A glutamate sits on a helix of the HicA family toxin from Brachyspira intermedia, with a tyrosine, a lysine and several leucines nearby. This toxin, part of a type II toxin-antitoxin system, is the target, and the binder is a 113-residue nanobody.

Target sequence: MSKLILKDAKTIEKLLLLLELVQQRQKGSHAFYKHEDGRCTVITFHSSKVISRPLIRKILNEINLYVEEYNNLIEKL

Starting nanobody: QVQLQESGGGLVQPGGSLRLSCAASGTIRRLGYMGWYRQAPGKERELVASILVFDDIDYAESVEGRFTISRDNVKNTLYLQMNSLKPEDTAMYYCRDITRNSWGQGTQVTVSS

In silico complex, binder last:
Amino acid sequence: MSKLILKDAKTIEKLLLLLELVQQRQKGSHAFYKHEDGRCTVITFHSSKVISRPLIRKILNEINLYVEEYNNLIEKL
Amino acid sequence: QVQLQESGGGLVQPGGSLRLSCAASGTIRRLGYMGWYRQAPGKERELVASILVFDDIDYAESVEGRFTISRDNVKNTLYLQMNSLKPEDTAMYYCRDITRNSWGQGTQVTVSS
């Protein structure tokens, strides 16, 4: 099982956009993303800090992305 | 929505070759981030090969050098060329559109002497 690569919020946003999730709204530091098939998730923007492993895992579960798919894709963003 | 249909599986002897196809249909302009997965009896489904929208390709170590993923964006078809097949490659092979979270129903590949 591959180790989850940690990235900041801006990089995770690029991932969501590449997977065709679109920003629906933003409330403060919280940006909401939705795919036309109904999948949705939230990114919280706090400076350049990397998003914690549990939060990235939560995002992956919400968008039905496997860790290996994420790791392969995120290294190219 | 995208529907995926795999074909090309079958029974082959060790060292043989098979070419799998995955035809995408439905409301689709082009293939997204695509992958081939496999699941052997009693094992978890695993990623075999993936191809990005910009044609960056990743392979599982167990198949690198033997399998080749490719796609035809005119026919919206994903391919997996499987050479030098081993009994360990025996599995149900699935096509996945990762961008659209779509799965095919699978095609069986059996490698036995």
């Amino acid at each position: 099982m591959s180790k989850l690569i940690l990235k900041d919020a801006k990089t995770i946003e690029k991932l969501l956009l590449l997977l065709e999730l679109v920003q629906q709204r933003q409330k403060g530091s919280h940006a909401f993303y939705k795919h036309e098939d109904g999948r949705c998730t939230v990114i919280t923007f706090h400076s350049s800090k990397v998003i914690s492993r549990p939060l990235i895992r939560k995002i992956l579960n919400e968008i039905n992305l496997y860790v290996e798919e994420y790791n392969n894709l995120i290294e190219k963003l | 929505q995208v529907q995926l249909q795999e074909s090309g599986g079958g029974l082959v002897q060790p060292g043989g070759s098979l070419r799998l196809s995955c035809a995408a249909s439905g409301t689709i302009r082009r293939l997204g981030y695509m992958g081939w997965y496999r699941q052997a009896p009693g094992k978890e489904r695993e990623l075999v090969a993936s191809i990005l929208v910009f044609d960056d390709i990743d392979y599982a170590e167990s198949v690198e050098g033997r399998f080749t993923i490719s796609r035809d964006n005119v026919k919206n078809t994903l391919y997996l060329q499987m050479n030098s097949l081993k009994p360990e490659d025996t599995a149900m092979y699935y096509c996945r559109d990762i961008t659209r979270n779509s799965w095919g129903q699978g095609t069986q590949v059996t490698v036995s002497s």

All structures and effects of substitutions described here are inferred from computed predictions, not measured. Residues are numbered sequentially along each chain, without an antibody numbering scheme. Every substitution is in the nanobody, and each trial is built on and compared with the running best. At first that is the starting design, which the modelling cannot place confidently on the target.

## Trial 1: position 33

Y33T, in CDR1, leaves the ranking about the same. The small threonine only grazes target Leu73, and the original tyrosine has no reliable placement for comparison. The starting design remains the running best.

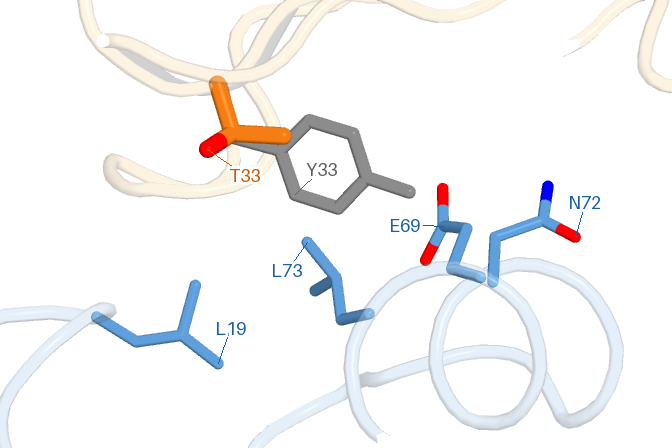
Y33T near target Leu19, Glu69, Asn72 and Leu73, with the old side chain gray, the new one orange and the target's residues blue. Each close-up shows one of several predicted models, with close polar atoms joined by dashes; the text goes by what most predictions agree on, which may be fewer bonds.

## Trial 2: position 99

T99S, in CDR3, ranks worse and is dropped. Serine keeps the hydroxyl and gives up a methyl group, but neither design settles on the target, so contacts cannot explain the difference.

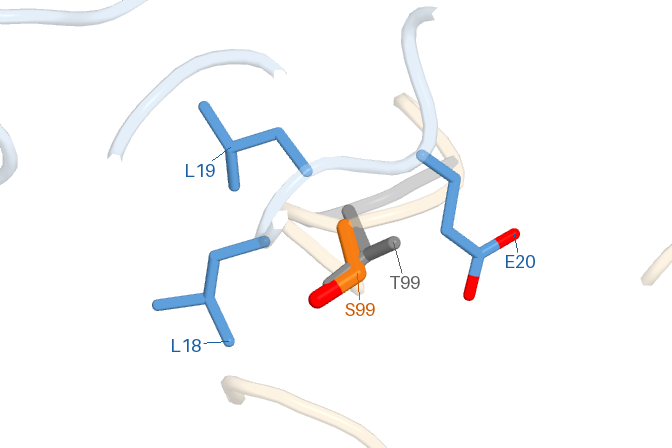
T99S with target Leu18, Leu19 and Glu20.

## Trial 3: positions 56 and 99

With D56R in CDR2 and T99E in CDR3, computed binding goes down. The pair reverses one charge and adds another. The placement stays uncertain, neither substitution can be singled out, and both are discarded.

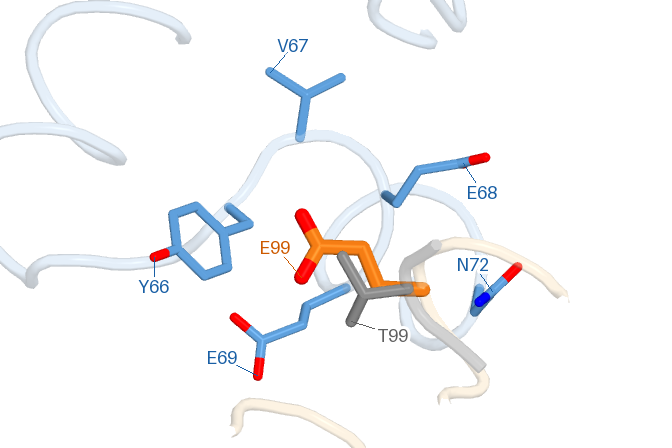
T99E with target Tyr66, Val67, Glu68, Glu69 and Asn72, the old binder overlaid on the new pose.

## Trial 4: positions 50 and 58

S50Y and D58N, both in CDR2, make no real difference to the ranking. Adding an aromatic ring and removing a negative charge still yields no dependable binding mode, and neither is kept.

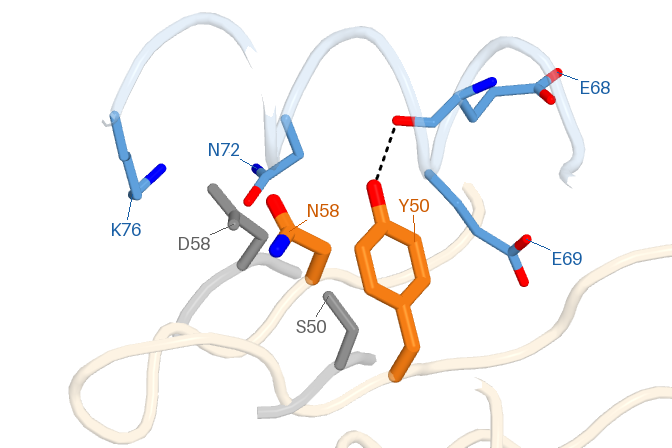
S50Y and D58N with target Glu68, Glu69, Asn72 and Lys76.

## Trial 5: positions 33, 53 and 99

Y33K, V53E and T99A, one in each CDR, are together predicted to weaken binding. Charges replace an aromatic and an aliphatic side chain, and a hydroxyl disappears. Without a trustworthy pose the cause is unclear, and the starting design stays.

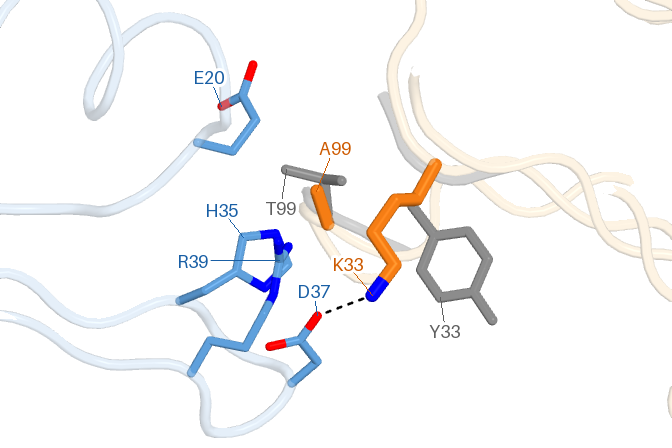
T99A and Y33K with target Glu20, His35, Asp37 and Arg39, the old binder overlaid on the new pose.

## Trial 6: positions 52, 53 and 58

The CDR2 combination L52D, V53P and D58S ranks far better and becomes the running best. The nanobody now has a defined placement. Its Asp52 lies against target Leu73 and forms a salt bridge with target Lys76, its Pro53 rests on target Leu18, and its Ser58 brushes target Asn72.

Proline may stiffen the loop while offering a nonpolar ring to the leucine, and losing the aspartate at 58 may ease repulsion from the target's acidic helix. The credit, however, belongs to the three together.

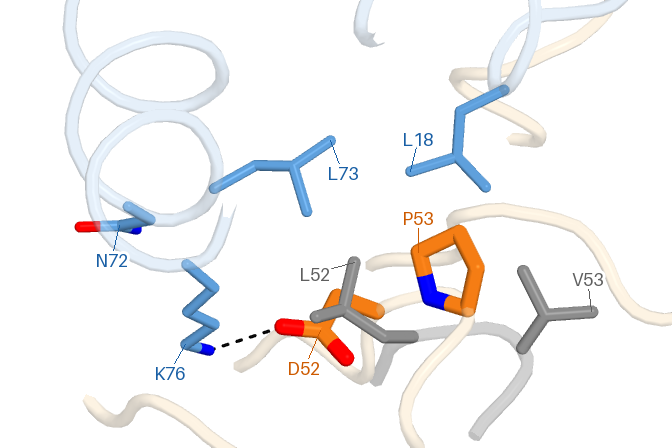
L52D and V53P with target Leu18, Asn72, Leu73 and Lys76.

## Trial 7: positions 56 and 57

Computed binding goes up with D56S and I57R in CDR2, and both are carried forward. Serine still lies against target Lys76, with a hydrogen bond in place of the aspartate's salt bridge. Neither isoleucine nor arginine at 57 makes lasting contact with the target. In CDR3, nanobody Asn101 gains a hydrogen bond to target Asn64. The benefit may be indirect and cannot be assigned to either substitution.

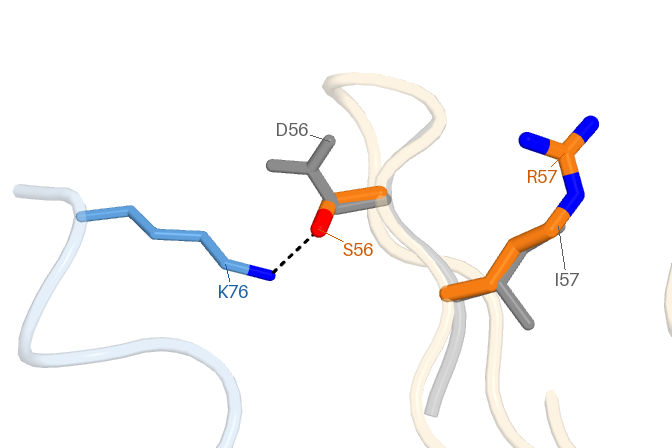
D56S and I57R with target Lys76.

## Trial 8: position 99

T99S, now made on a design with a defined pose, ranks worse and is set aside. Threonine packs against target Leu19 and Glu20 while its backbone hydrogen-bonds to target Arg39. Serine keeps the backbone bond but loses the packing, which suggests that threonine's methyl group fills useful space.

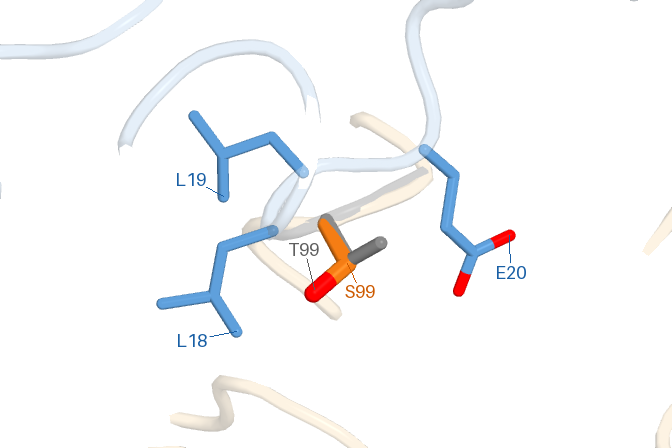
T99S beside target Leu18, Leu19 and Glu20.

## Trial 9: position 52

Restoring the original CDR2 leucine, D52L, leaves computed binding essentially unchanged. Leucine touches both target Leu73 and Lys76, but the salt bridge is gone, and nanobody Ser56 loses its hold on the lysine. Nonpolar contact may compensate for the lost polar bonds. Asp52 is retained, although its charge appears dispensable here.

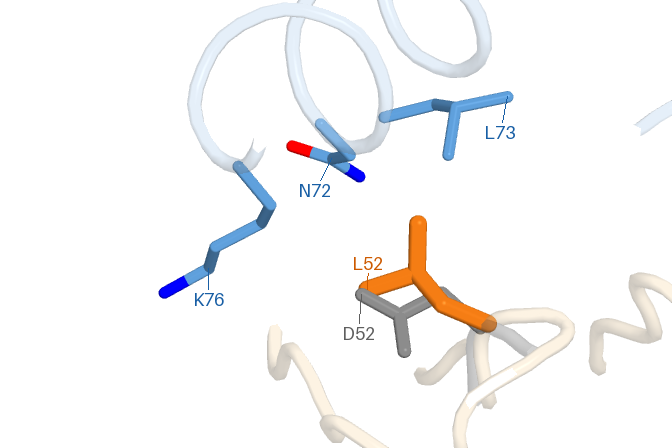
D52L with target Asn72, Leu73 and Lys76.

## Trial 10: position 98

I98L, in CDR3, ranks far worse and is rejected. Isoleucine packs against target Glu69, whereas with leucine the nanobody can no longer be placed with confidence. The two are isomers, so shape is the likely issue: isoleucine branches next to the backbone, leucine one carbon farther out.

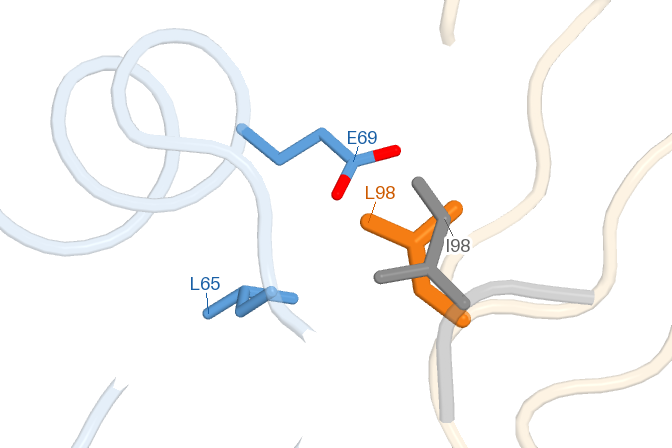
I98L with target Leu65 and Glu69.

## Trial 11: position 98

I98T is predicted to weaken binding greatly, so Ile98 stays. Threonine still packs against target Glu69 and even adds a hydrogen bond to it. However, nanobody Tyr33 loses its contact with target Leu19 and its hydrogen bond to the Glu69 backbone, and nanobody Asp52 leaves target Leu73.

Threonine shares isoleucine's branching but is smaller and polar. Taken with the leucine result, this suggests that the position needs both the shape and the nonpolar bulk of isoleucine.

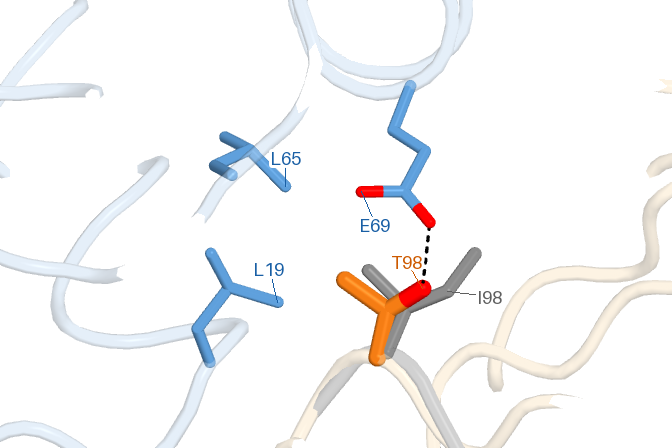
I98T with target Leu19, Leu65 and Glu69.

## Trial 12: positions 33 and 54

Computed binding falls sharply with Y33P in CDR1 and F54L in CDR2, and the pair is not kept. Nanobody Tyr33 spans target Leu19, Glu69 and Leu73 and hydrogen-bonds to the Glu69 backbone. Proline touches target Leu18, Leu19 and Leu73 but loses Glu69.

Nanobody Phe54 covers target Leu18, Leu73, Lys76 and Leu77, while its replacement finds no stable contact. Nanobody Asp52 also parts from target Leu73 and Lys76, and nanobody Asn101 from target Arg39. This trial alone cannot apportion the loss.

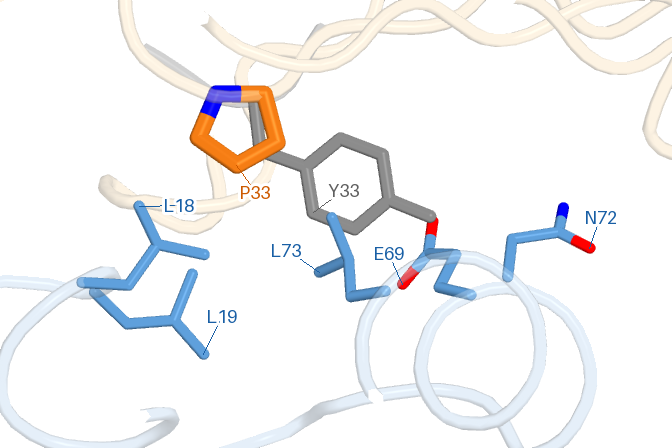
Y33P with target Leu18, Leu19, Glu69, Asn72 and Leu73.

## Trial 13: position 33

Y33R ranks far worse and is discarded. The tyrosine's packing and hydrogen bond give way to an uncertain placement of the whole nanobody. Arginine might seem a good partner for target Glu69, but a flexible, charged chain probably cannot replace a flat ring against target Leu19 and Leu73.

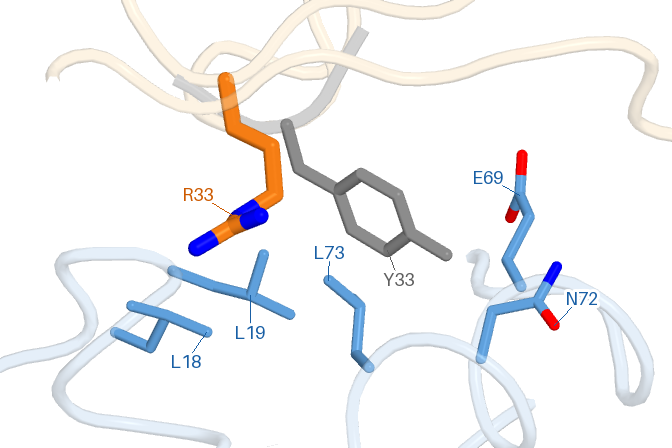
Y33R with target Leu18, Leu19, Glu69, Asn72 and Leu73.

## Trial 14: position 54

F54L on its own is predicted to strengthen binding, and it joins the running best. Of the phenylalanine's partners, leucine keeps only target Leu18. Nanobody Pro53 now reaches target Leu73, while nanobody Asn101 loses contact with target Arg39.

The smaller side chain may let CDR2 seat more closely, though the contacts do not settle this. The result points to Y33P, alone or through the combination, as the source of the loss in trial 12.

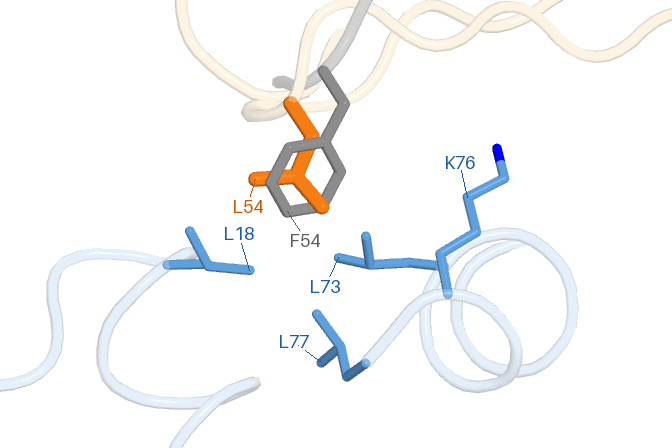
F54L with target Leu18, Leu73, Lys76 and Leu77.

## Trial 15: position 56

The ranking holds about level with S56E in CDR2. Glutamate lies against target Lys76 as serine does, and turns the hydrogen bond into a salt bridge. Charge pairs often gain little when water competes for both partners, which may be the case here. Ser56 stays.

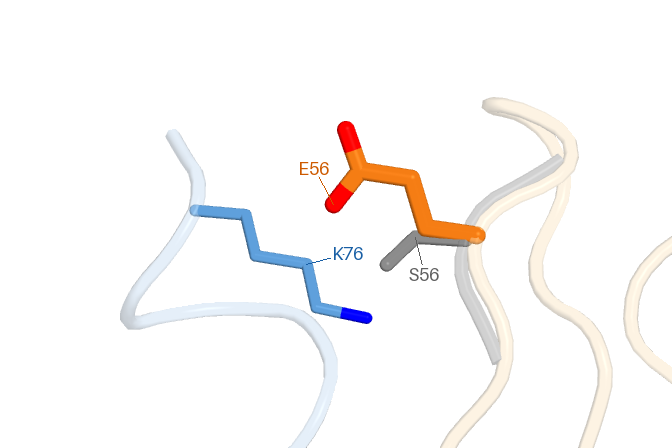
S56E with target Lys76.

## Trial 16: position 53

With P53R in CDR2, computed binding goes down steeply, and Pro53 is kept. Proline nestles against target Leu18 and Leu73, whereas the arginine variant has no reliable pose. Arginine probably both loosens the loop and brings a bulky charge to a nonpolar patch.

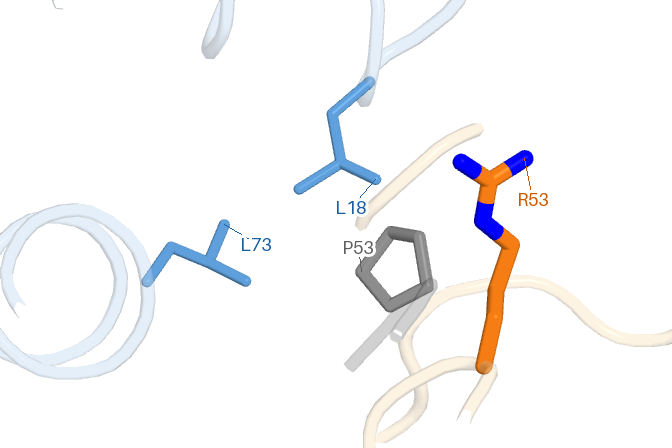
P53R with target Leu18 and Leu73.

## The resulting design

The overall best is the design from trial 14. It carries L52D, V53P, F54L, D56S, I57R and D58S, all in CDR2, ranks far better than the start, and has a confidently predicted interface.

Final nanobody: QVQLQESGGGLVQPGGSLRLSCAASGTIRRLGYMGWYRQAPGKERELVASIDPLDSRSYAESVEGRFTISRDNVKNTLYLQMNSLKPEDTAMYYCRDITRNSWGQGTQVTVSS

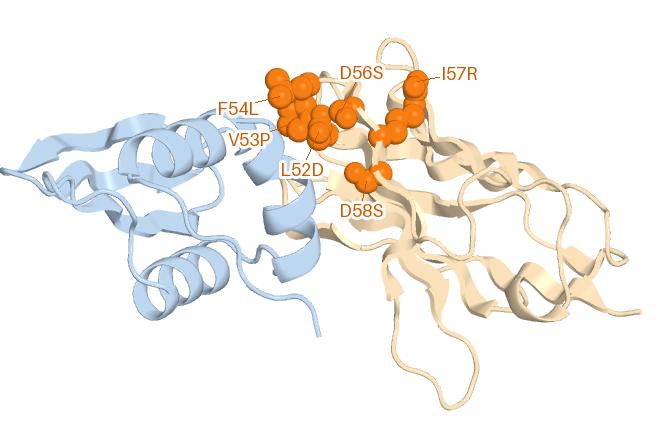
The final complex, with the target pale blue, the binder pale orange and side chains that differ from the start as orange spheres.

## What the target wants

The predictions favor close, nonpolar cover for target Leu18, Leu19 and Leu73. The nanobody supplies it through an aromatic Tyr33, a compact Pro53, leucine in preference to phenylalanine at 54, and the methyl-bearing Thr99.

Target Glu69 is the polar hub. Nanobody Ile98 packs against it, Arg96 forms a salt bridge with it, framework Tyr37 hydrogen-bonds to it, and Tyr33 bonds to its backbone. Nanobody Tyr37, Arg96 and Trp103 also enclose target Tyr66, while nanobody Arg100 pairs with target Glu20 and nanobody Asn101 bonds to target Asn64. Of these binder positions, only 33 and 98 are tested by substitution.

Around target Lys76 the predictions are more tolerant, accepting aspartate or leucine at nanobody position 52 and serine or glutamate at 56. They disfavor arginine at 33 or 53, proline at 33 alongside Leu54, serine at 99, and even the seemingly mild replacement of Ile98 by leucine or threonine. On this surface, they favor preserving the nonpolar fit over adding a hydrogen bond or salt bridge.